Student: The target is ribosome-binding factor A from Chloroflexota: MPMTVRQQRVAELLFQELSVLIANELADPRLSMVQVTQVNVSRDLRNVSVYVSHDDNSVSKREMLQGLRNAAPYLRRQIAERSLLRAVPELSFHYDDSPERAARVDALLRQIAAERAASASGHSNTGHSTGGHAAPPQVQ

The starting binder is a nanobody, numbered sequentially along its chain: DVQLQASGGGSVQAGGSLRLSCVASQNILIFKWVGWYRQVPGSQRERVALIVGDTTAYAGSVEGRFTISRDNAKNSIYLQMNNLKPEDSAVYYCRAYLGLDYWGQGTQVTVSS

Predicted complex (target, then binder):
Amino acid sequence: MPMTVRQQRVAELLFQELSVLIANELADPRLSMVQVTQVNVSRDLRNVSVYVSHDDNSVSKREMLQGLRNAAPYLRRQIAERSLLRAVPELSFHYDDSPERAARVDALLRQIAAERAASASGHSNTGHSTGGHAAPPQVQ
Amino acid sequence: DVQLQASGGGSVQAGGSLRLSCVASQNILIFKWVGWYRQVPGSQRERVALIVGDTTAYAGSVEGRFTISRDNAKNSIYLQMNNLKPEDSAVYYCRAYLGLDYWGQGTQVTVSS
Repeated sequence: MPMTVRQQRVAELLFQELSVLIANELADPRLSMVQVTQVNVSRDLRNVSVYVSHDDNSVSKREMLQGLRNAAPYLRRQIAERSLLRAVPELSFHYDDSPERAARVDALLRQIAAERAASASGHSNTGHSTGGHAAPPQVQ
Repeated sequence: DVQLQASGGGSVQAGGSLRLSCVASQNILIFKWVGWYRQVPGSQRERVALIVGDTTAYAGSVEGRFTISRDNAKNSIYLQMNNLKPEDSAVYYCRAYLGLDYWGQGTQVTVSS
């Protein structure tokens, strides 16, 4: 079932707000490299599924998710203070390491290449790949 | 494929300024967010600055001194660093997120007292 316009707007807003909060406002060192990958909002706007990933092999998925659950009361308070919603939704956190994530990126890049080719009067772009994303560079 | 090329690092005296650049091989508007990170050897990498939509965020240690920006026409992300301090010395990495992470190769910033 497709999301309503309101669900989509709220999801986009919460994606932005949660990305900033998790990036900058949490002191838990287990969360230092966590990023939000996707936000889904229930039709009644009362439940929000927050999908996350991290680039730090020293922190397990379980530890990272537990850190986010511990931070959830703070995150909900910040959402409430920003006054964007009448009721603060419940937050659930999920790790996004599925093949579907890479497939979504590949599909988006193919769509962008197709749009460029159409705009460029037939220029063909076959350079996109489902190529790896590298682990972040580490300074030894 | 998406590639990020970071540049603009160097050596500077305390109080000086540097501007870091990161050029993407794709239109930077496709990314859900972009940012700059830094790492001192032996330490955890830290977030320095982030752009999500029209909102920017900064680490407290750099707020008021650093400015993240983007130039969509040049597919570039910038970090203007003013009033640099020795503790700002690090390797700086640009990062772009689309559903997968893309990282620049890093550029060294060294601030002498």

Where do they meet?

Tutor: All structures and outcomes here are predictions from modeled complexes, not measurements. The nanobody's CDR2 lies against a target helix spanning F15 to N24. Binder K32, W33, R95 and Y97 meet the target strand around Q35 and T37, while binder L98 and L100 reach toward target V105.

Student: Does Y97Q strengthen or weaken the complex?

Tutor: It is predicted to weaken it. In CDR3, Y97 rests against target T37, whereas the glutamine variant has no reliable pose. The ring may supply packing that a flexible amide cannot. The start remains the parent, the design each step builds on until something beats it.

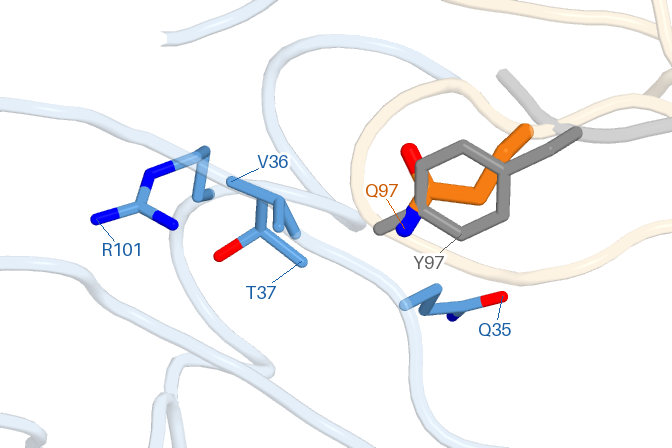
Y97Q, with the old side chain gray, the new one orange, and target Q35, V36, T37 and R101 blue. In every panel, a dashed line is a polar contact in that particular model; only those that persist from model to model count as bonds in the text.

Student: How does R95V+L100I fare against the parent?

Tutor: Far worse, by prediction. R95 hydrogen-bonds to target Q35 and forms a salt bridge with target D55, while L100 touches target A102, V105 and H133. The variant's placement is uncertain. Valine cannot make arginine's polar contacts, though either CDR3 replacement could be responsible.

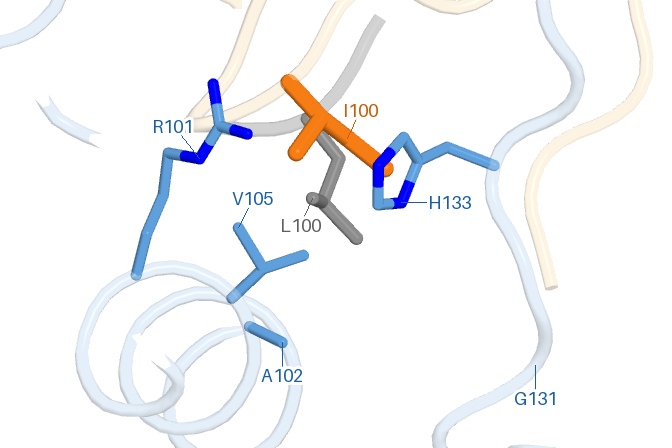
L100I laid onto the earlier pose, near target A102, V105 and H133.

Student: Would G53R+T55S tighten or loosen the grip?

Tutor: Tighten it, in the model, so this becomes the parent. In CDR2, T55 only grazes target Q16 and V20, but serine nestles against Q16 and hydrogen-bonds to it. Position 53 skims Q16 before and after. Shedding threonine's methyl may help the hydroxyl approach, but neither replacement is tested alone.

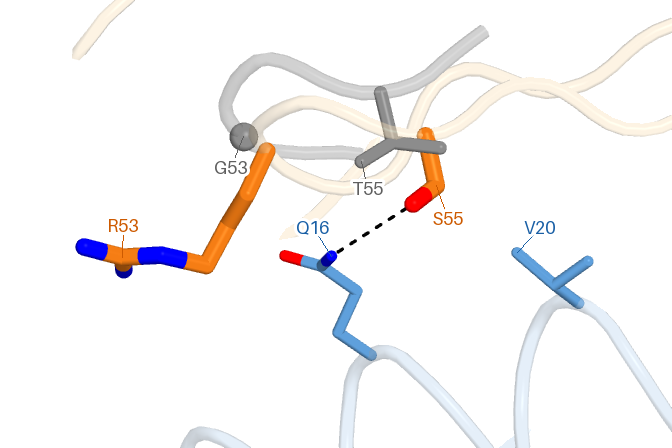
G53R+T55S beside target Q16 and V20.

Student: Is Y58L+Y97K bad news for binding?

Tutor: Yes, very bad news, the prediction says. Y58 in CDR2 brushes target N24, and Y97 leans on target T37. No dependable pose emerges afterward. Losing the ring at 97 is a plausible cause, given Y97Q.

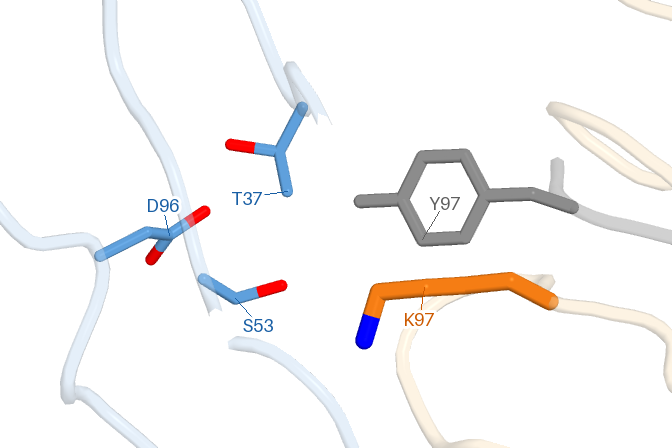
Y97K with target T37, S53 and D96.

Student: Does L50D+L98F leave the target bound more firmly?

Tutor: No, much less firmly, as modeled. L50 in CDR2 lightly touches target S19 and A23, and L98 sits against target V105 and L109. Burying a charge at 50 or fitting a ring at 98 might be costly, but there is no trustworthy pose to check.

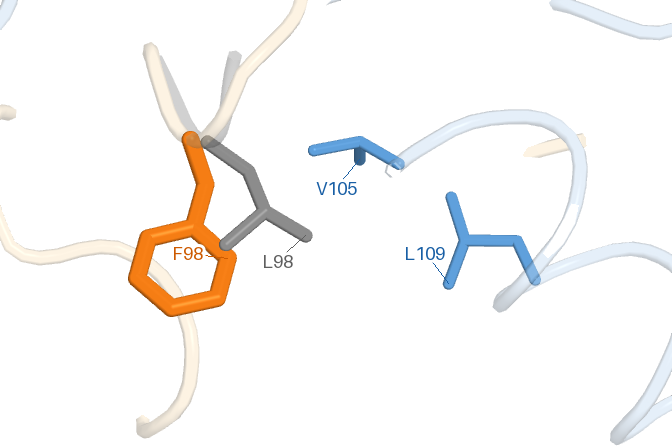
L98F laid onto the earlier pose, near target V105 and L109.

Student: How would you rate S55N+L100D?

Tutor: It is expected to underperform the parent. Binder N55 loses serine's hydrogen bond to target Q16 and only skims target V20. D100 retains little of leucine's contact with target A102, a nonpolar partner ill suited to a charge. The pose also shifts, and binder L98 leaves target V105.

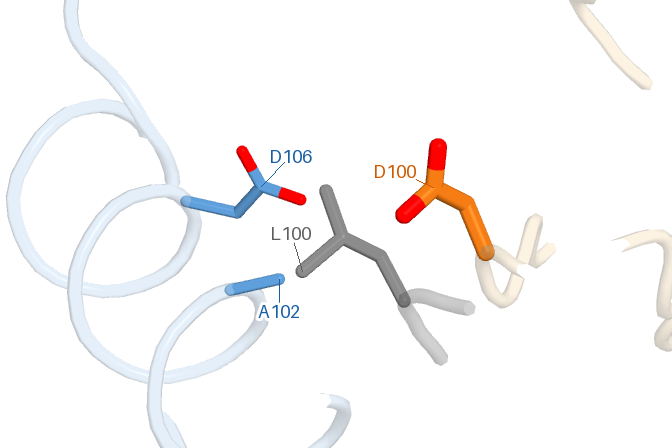
L100D with target A102 and D106.

Student: Does Y97N+G99L strengthen or weaken the complex?

Tutor: It greatly weakens the predicted complex. The ring against target T37 goes, and G99 in CDR3, which just reaches target V105, gains a bulky side chain. Either could hurt, and the new contacts are unresolved.

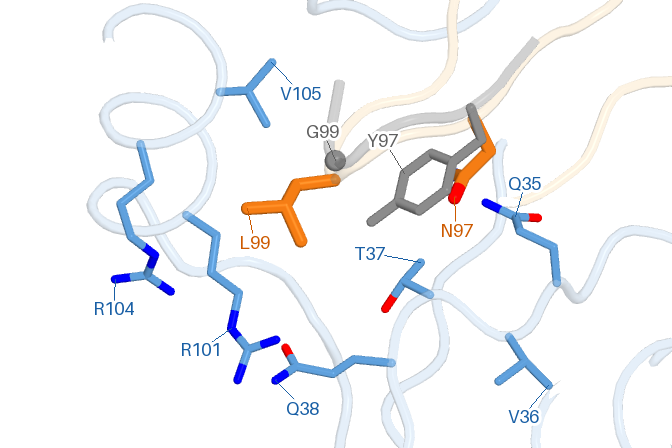
Y97N+G99L with target Q35, T37, R101 and V105.

Student: How does D54S+S55N fare?

Tutor: Much worse, as computed. In CDR2, D54 hardly meets target Q16, while S55 hydrogen-bonds to it. The variant cannot be placed reliably. Both steps containing S55N lose ground, suggesting that asparagine fits poorly, although each includes another change.

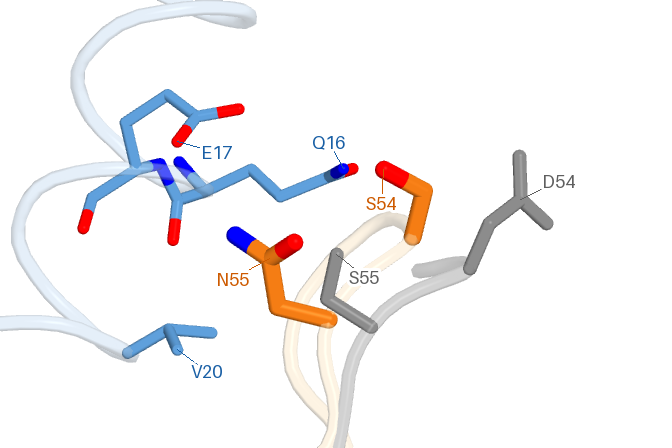
D54S+S55N laid onto the earlier pose, near target Q16, E17 and V20.

Student: Would G99M tighten or loosen the grip?

Tutor: Loosen it sharply, the model predicts. Glycine makes only glancing contact with target V105, yet methionine alone leaves no convincing pose. The loop probably needs glycine's small size or its freedom to adopt unusual backbone angles.

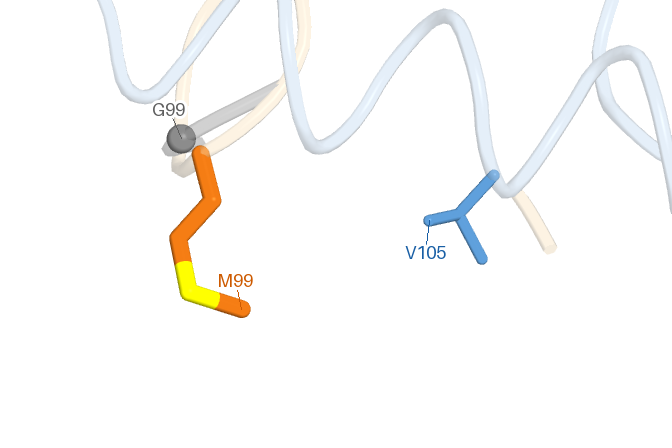
G99M beside target V105.

Student: Is K32Y+R95Q bad news?

Tutor: Yes, predicted binding is far poorer. K32 in CDR1 lies against target F15, and R95 engages target Q35 and D55. The new arrangement is unclear, but two positive charges disappear, and glutamine cannot form the salt bridge.

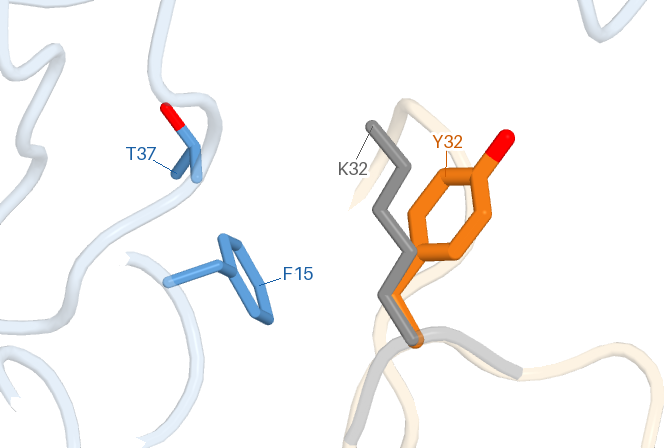
K32Y laid onto the earlier pose, near target F15 and T37.

Student: Does W33S+Y97Q hold the target more firmly?

Tutor: No, less firmly, by prediction. W33 in CDR1 covers target F15 and Q35 and hydrogen-bonds to the target's V36 backbone, whereas serine makes no lasting contact. Q97 takes over the Q35 packing and V36 bond in place of tyrosine's contact with target T37, and binder D101 gains a bond to Q35. However, binder A57 loses target V20, and R95 loses its salt bridge. The new bonds apparently cannot make up for the losses.

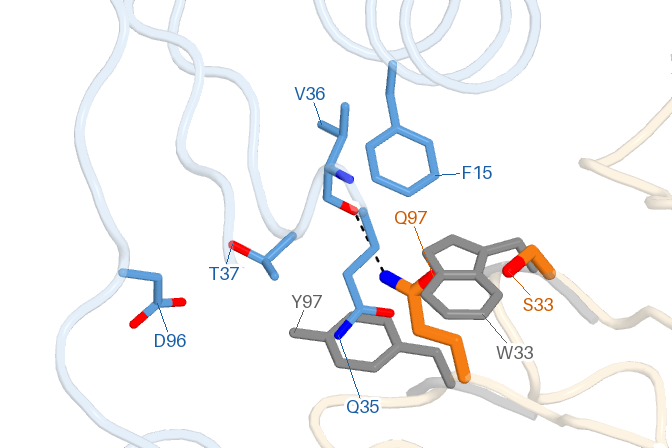
W33S+Y97Q with target F15, Q35, V36 and T37.

Student: How does L98I+G99W compare with the parent?

Tutor: It is expected to fall far short. L98 meets target V105 and L109, with G99 just grazing V105, and the variant finds no clear pose. Tryptophan may crowd or distort the loop, consistent with G99M, though isoleucine's share is unknown.

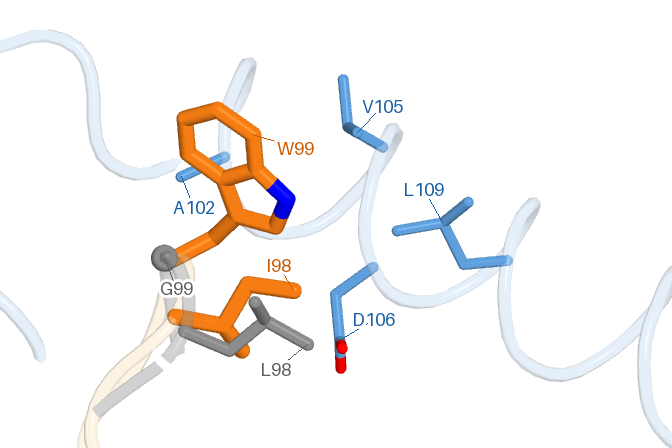
L98I+G99W with target A102, V105, D106 and L109.

Student: Does D54S+D101Y strengthen or weaken the complex?

Tutor: It weakens it markedly in the model. D54 only brushes target Q16, D101 in CDR3 has no stable target partner, and the variant's pose is uncertain. The contacts don't explain this loss.

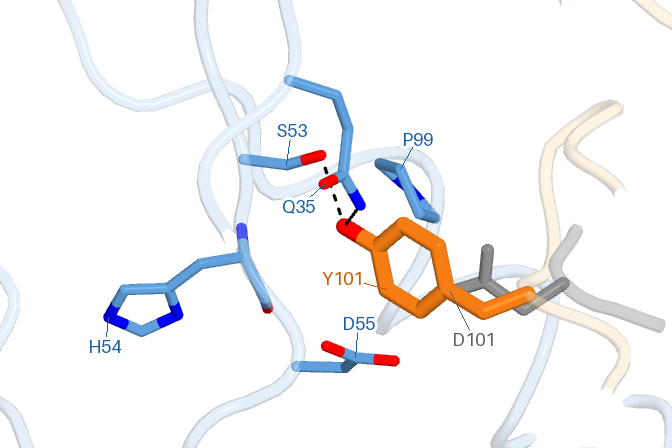
D101Y with target Q35, H54, D55 and P99.

Student: How does L98D fare?

Tutor: Better, by prediction, and it joins G53R+T55S in the parent. Leucine's packing against target V105 and L109 disappears, aspartate holds no steady contact, and the pose shifts. Lost contacts don't explain a gain, but perhaps a side chain comfortable in water lets CDR3 settle more favorably.

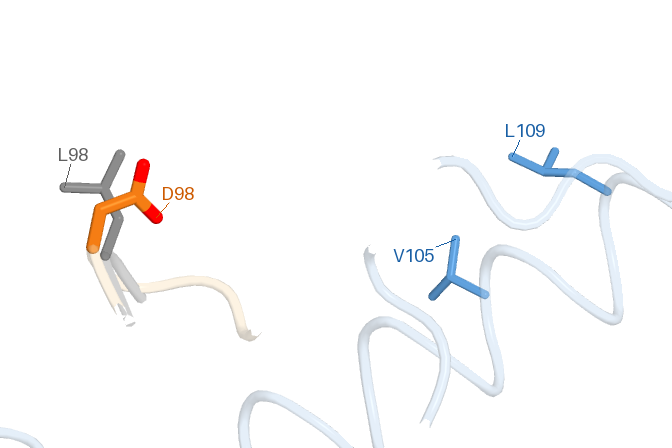
L98D with target V105 and L109.

Student: Would S55T+D101Y tighten or loosen the grip?

Tutor: Loosen it considerably, as modeled. S55 bonds to target Q16, while D101 has no regular partner, and the variant lacks a credible pose. Restoring threonine may cost that bond, but D101Y also appears in an earlier large loss, so both are suspects.

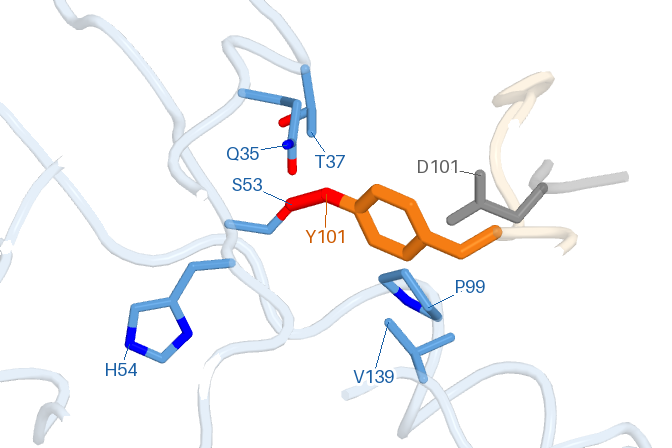
D101Y with target Q35, T37, H54 and P99.

Student: Is K32L+Y102N bad news?

Tutor: Yes, the predicted loss is large. K32 rests on target F15, Y102 in CDR3 makes no consistent contact, and neither new side chain can be placed with confidence. Lysine's long, flexible chain may suit this spot better than leucine or tyrosine, though neither is tested alone.

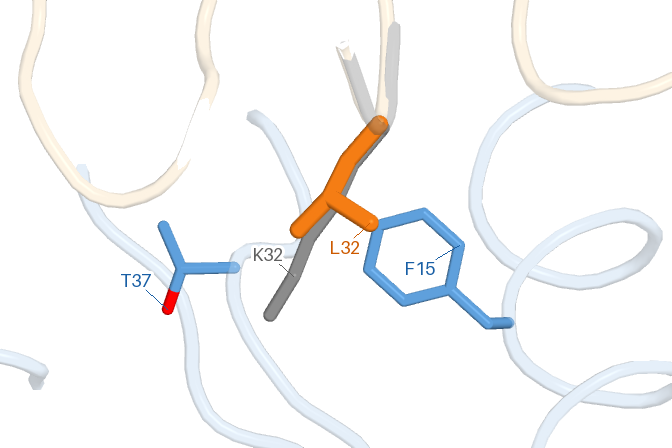
K32L laid onto the earlier pose, near target F15 and T37.

Student: Does V34M+Y97F leave the target bound more firmly?

Tutor: Yes, more firmly in the prediction, and both are kept. F97 preserves tyrosine's packing against target T37, suggesting that the ring matters and the hydroxyl is dispensable. Binder position 34 in CDR1 has no stable target contact either way, while binder L50 gains contact with target S19. Methionine might act indirectly, so the credit cannot be assigned.

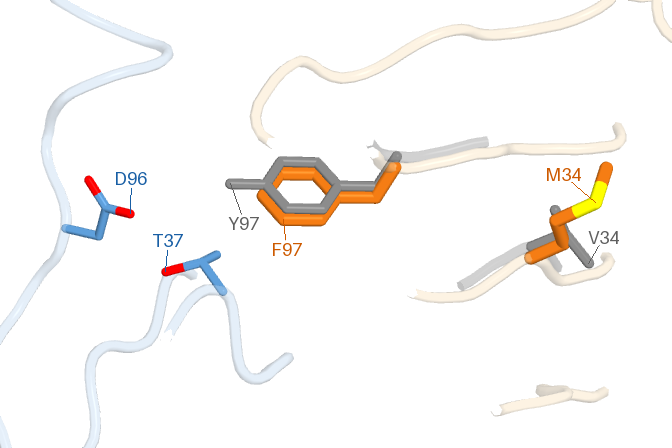
V34M+Y97F with target T37 and D96.

Student: Which design is best overall?

Tutor: The one carrying V34M+G53R+T55S+Y97F+L98D, predicted to bind far better than the start, with moderate confidence in its interface: DVQLQASGGGSVQAGGSLRLSCVASQNILIFKWMGWYRQVPGSQRERVALIVRDSTAYAGSVEGRFTISRDNAKNSIYLQMNNLKPEDSAVYYCRAFDGLDYWGQGTQVTVSS

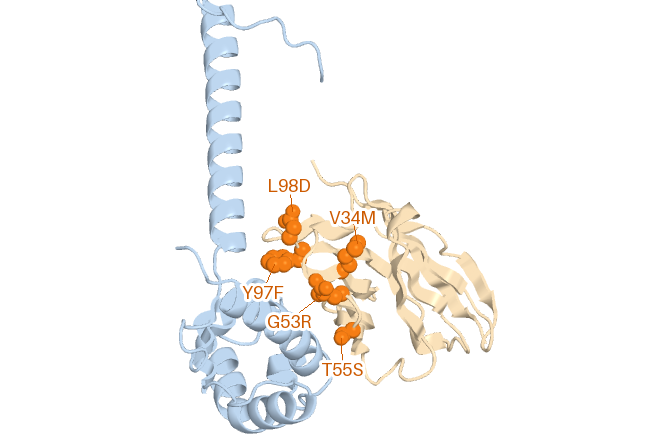
The final complex, with the target pale blue, the binder pale orange, and side chains that differ from the start as orange spheres.

Student: What does this target want from a binder?

Tutor: Along the target strand, the predictions favor aromatic rings and long basic side chains: W33 against target F15 and Q35, F97 against target T37, K32 against F15, and R95 linking target Q35 and D55. K32, W33 and framework R47 also hydrogen-bond to the strand's backbone, while framework Y37 and Q44 meet target M33 and D56.

Along the helix, they favor nonpolar packing from binder L50, V52 and A57, with R53 and the small hydroxyl-bearing S55 at target Q16. In CDR3, they prefer aspartate to leucine at 98, and glycine at 99.

They argue against bulk at 99 and a flexible polar side chain at 97. On the weaker evidence of paired replacements, they also discourage replacing K32, W33, S55 or R95, or putting tyrosine at 101.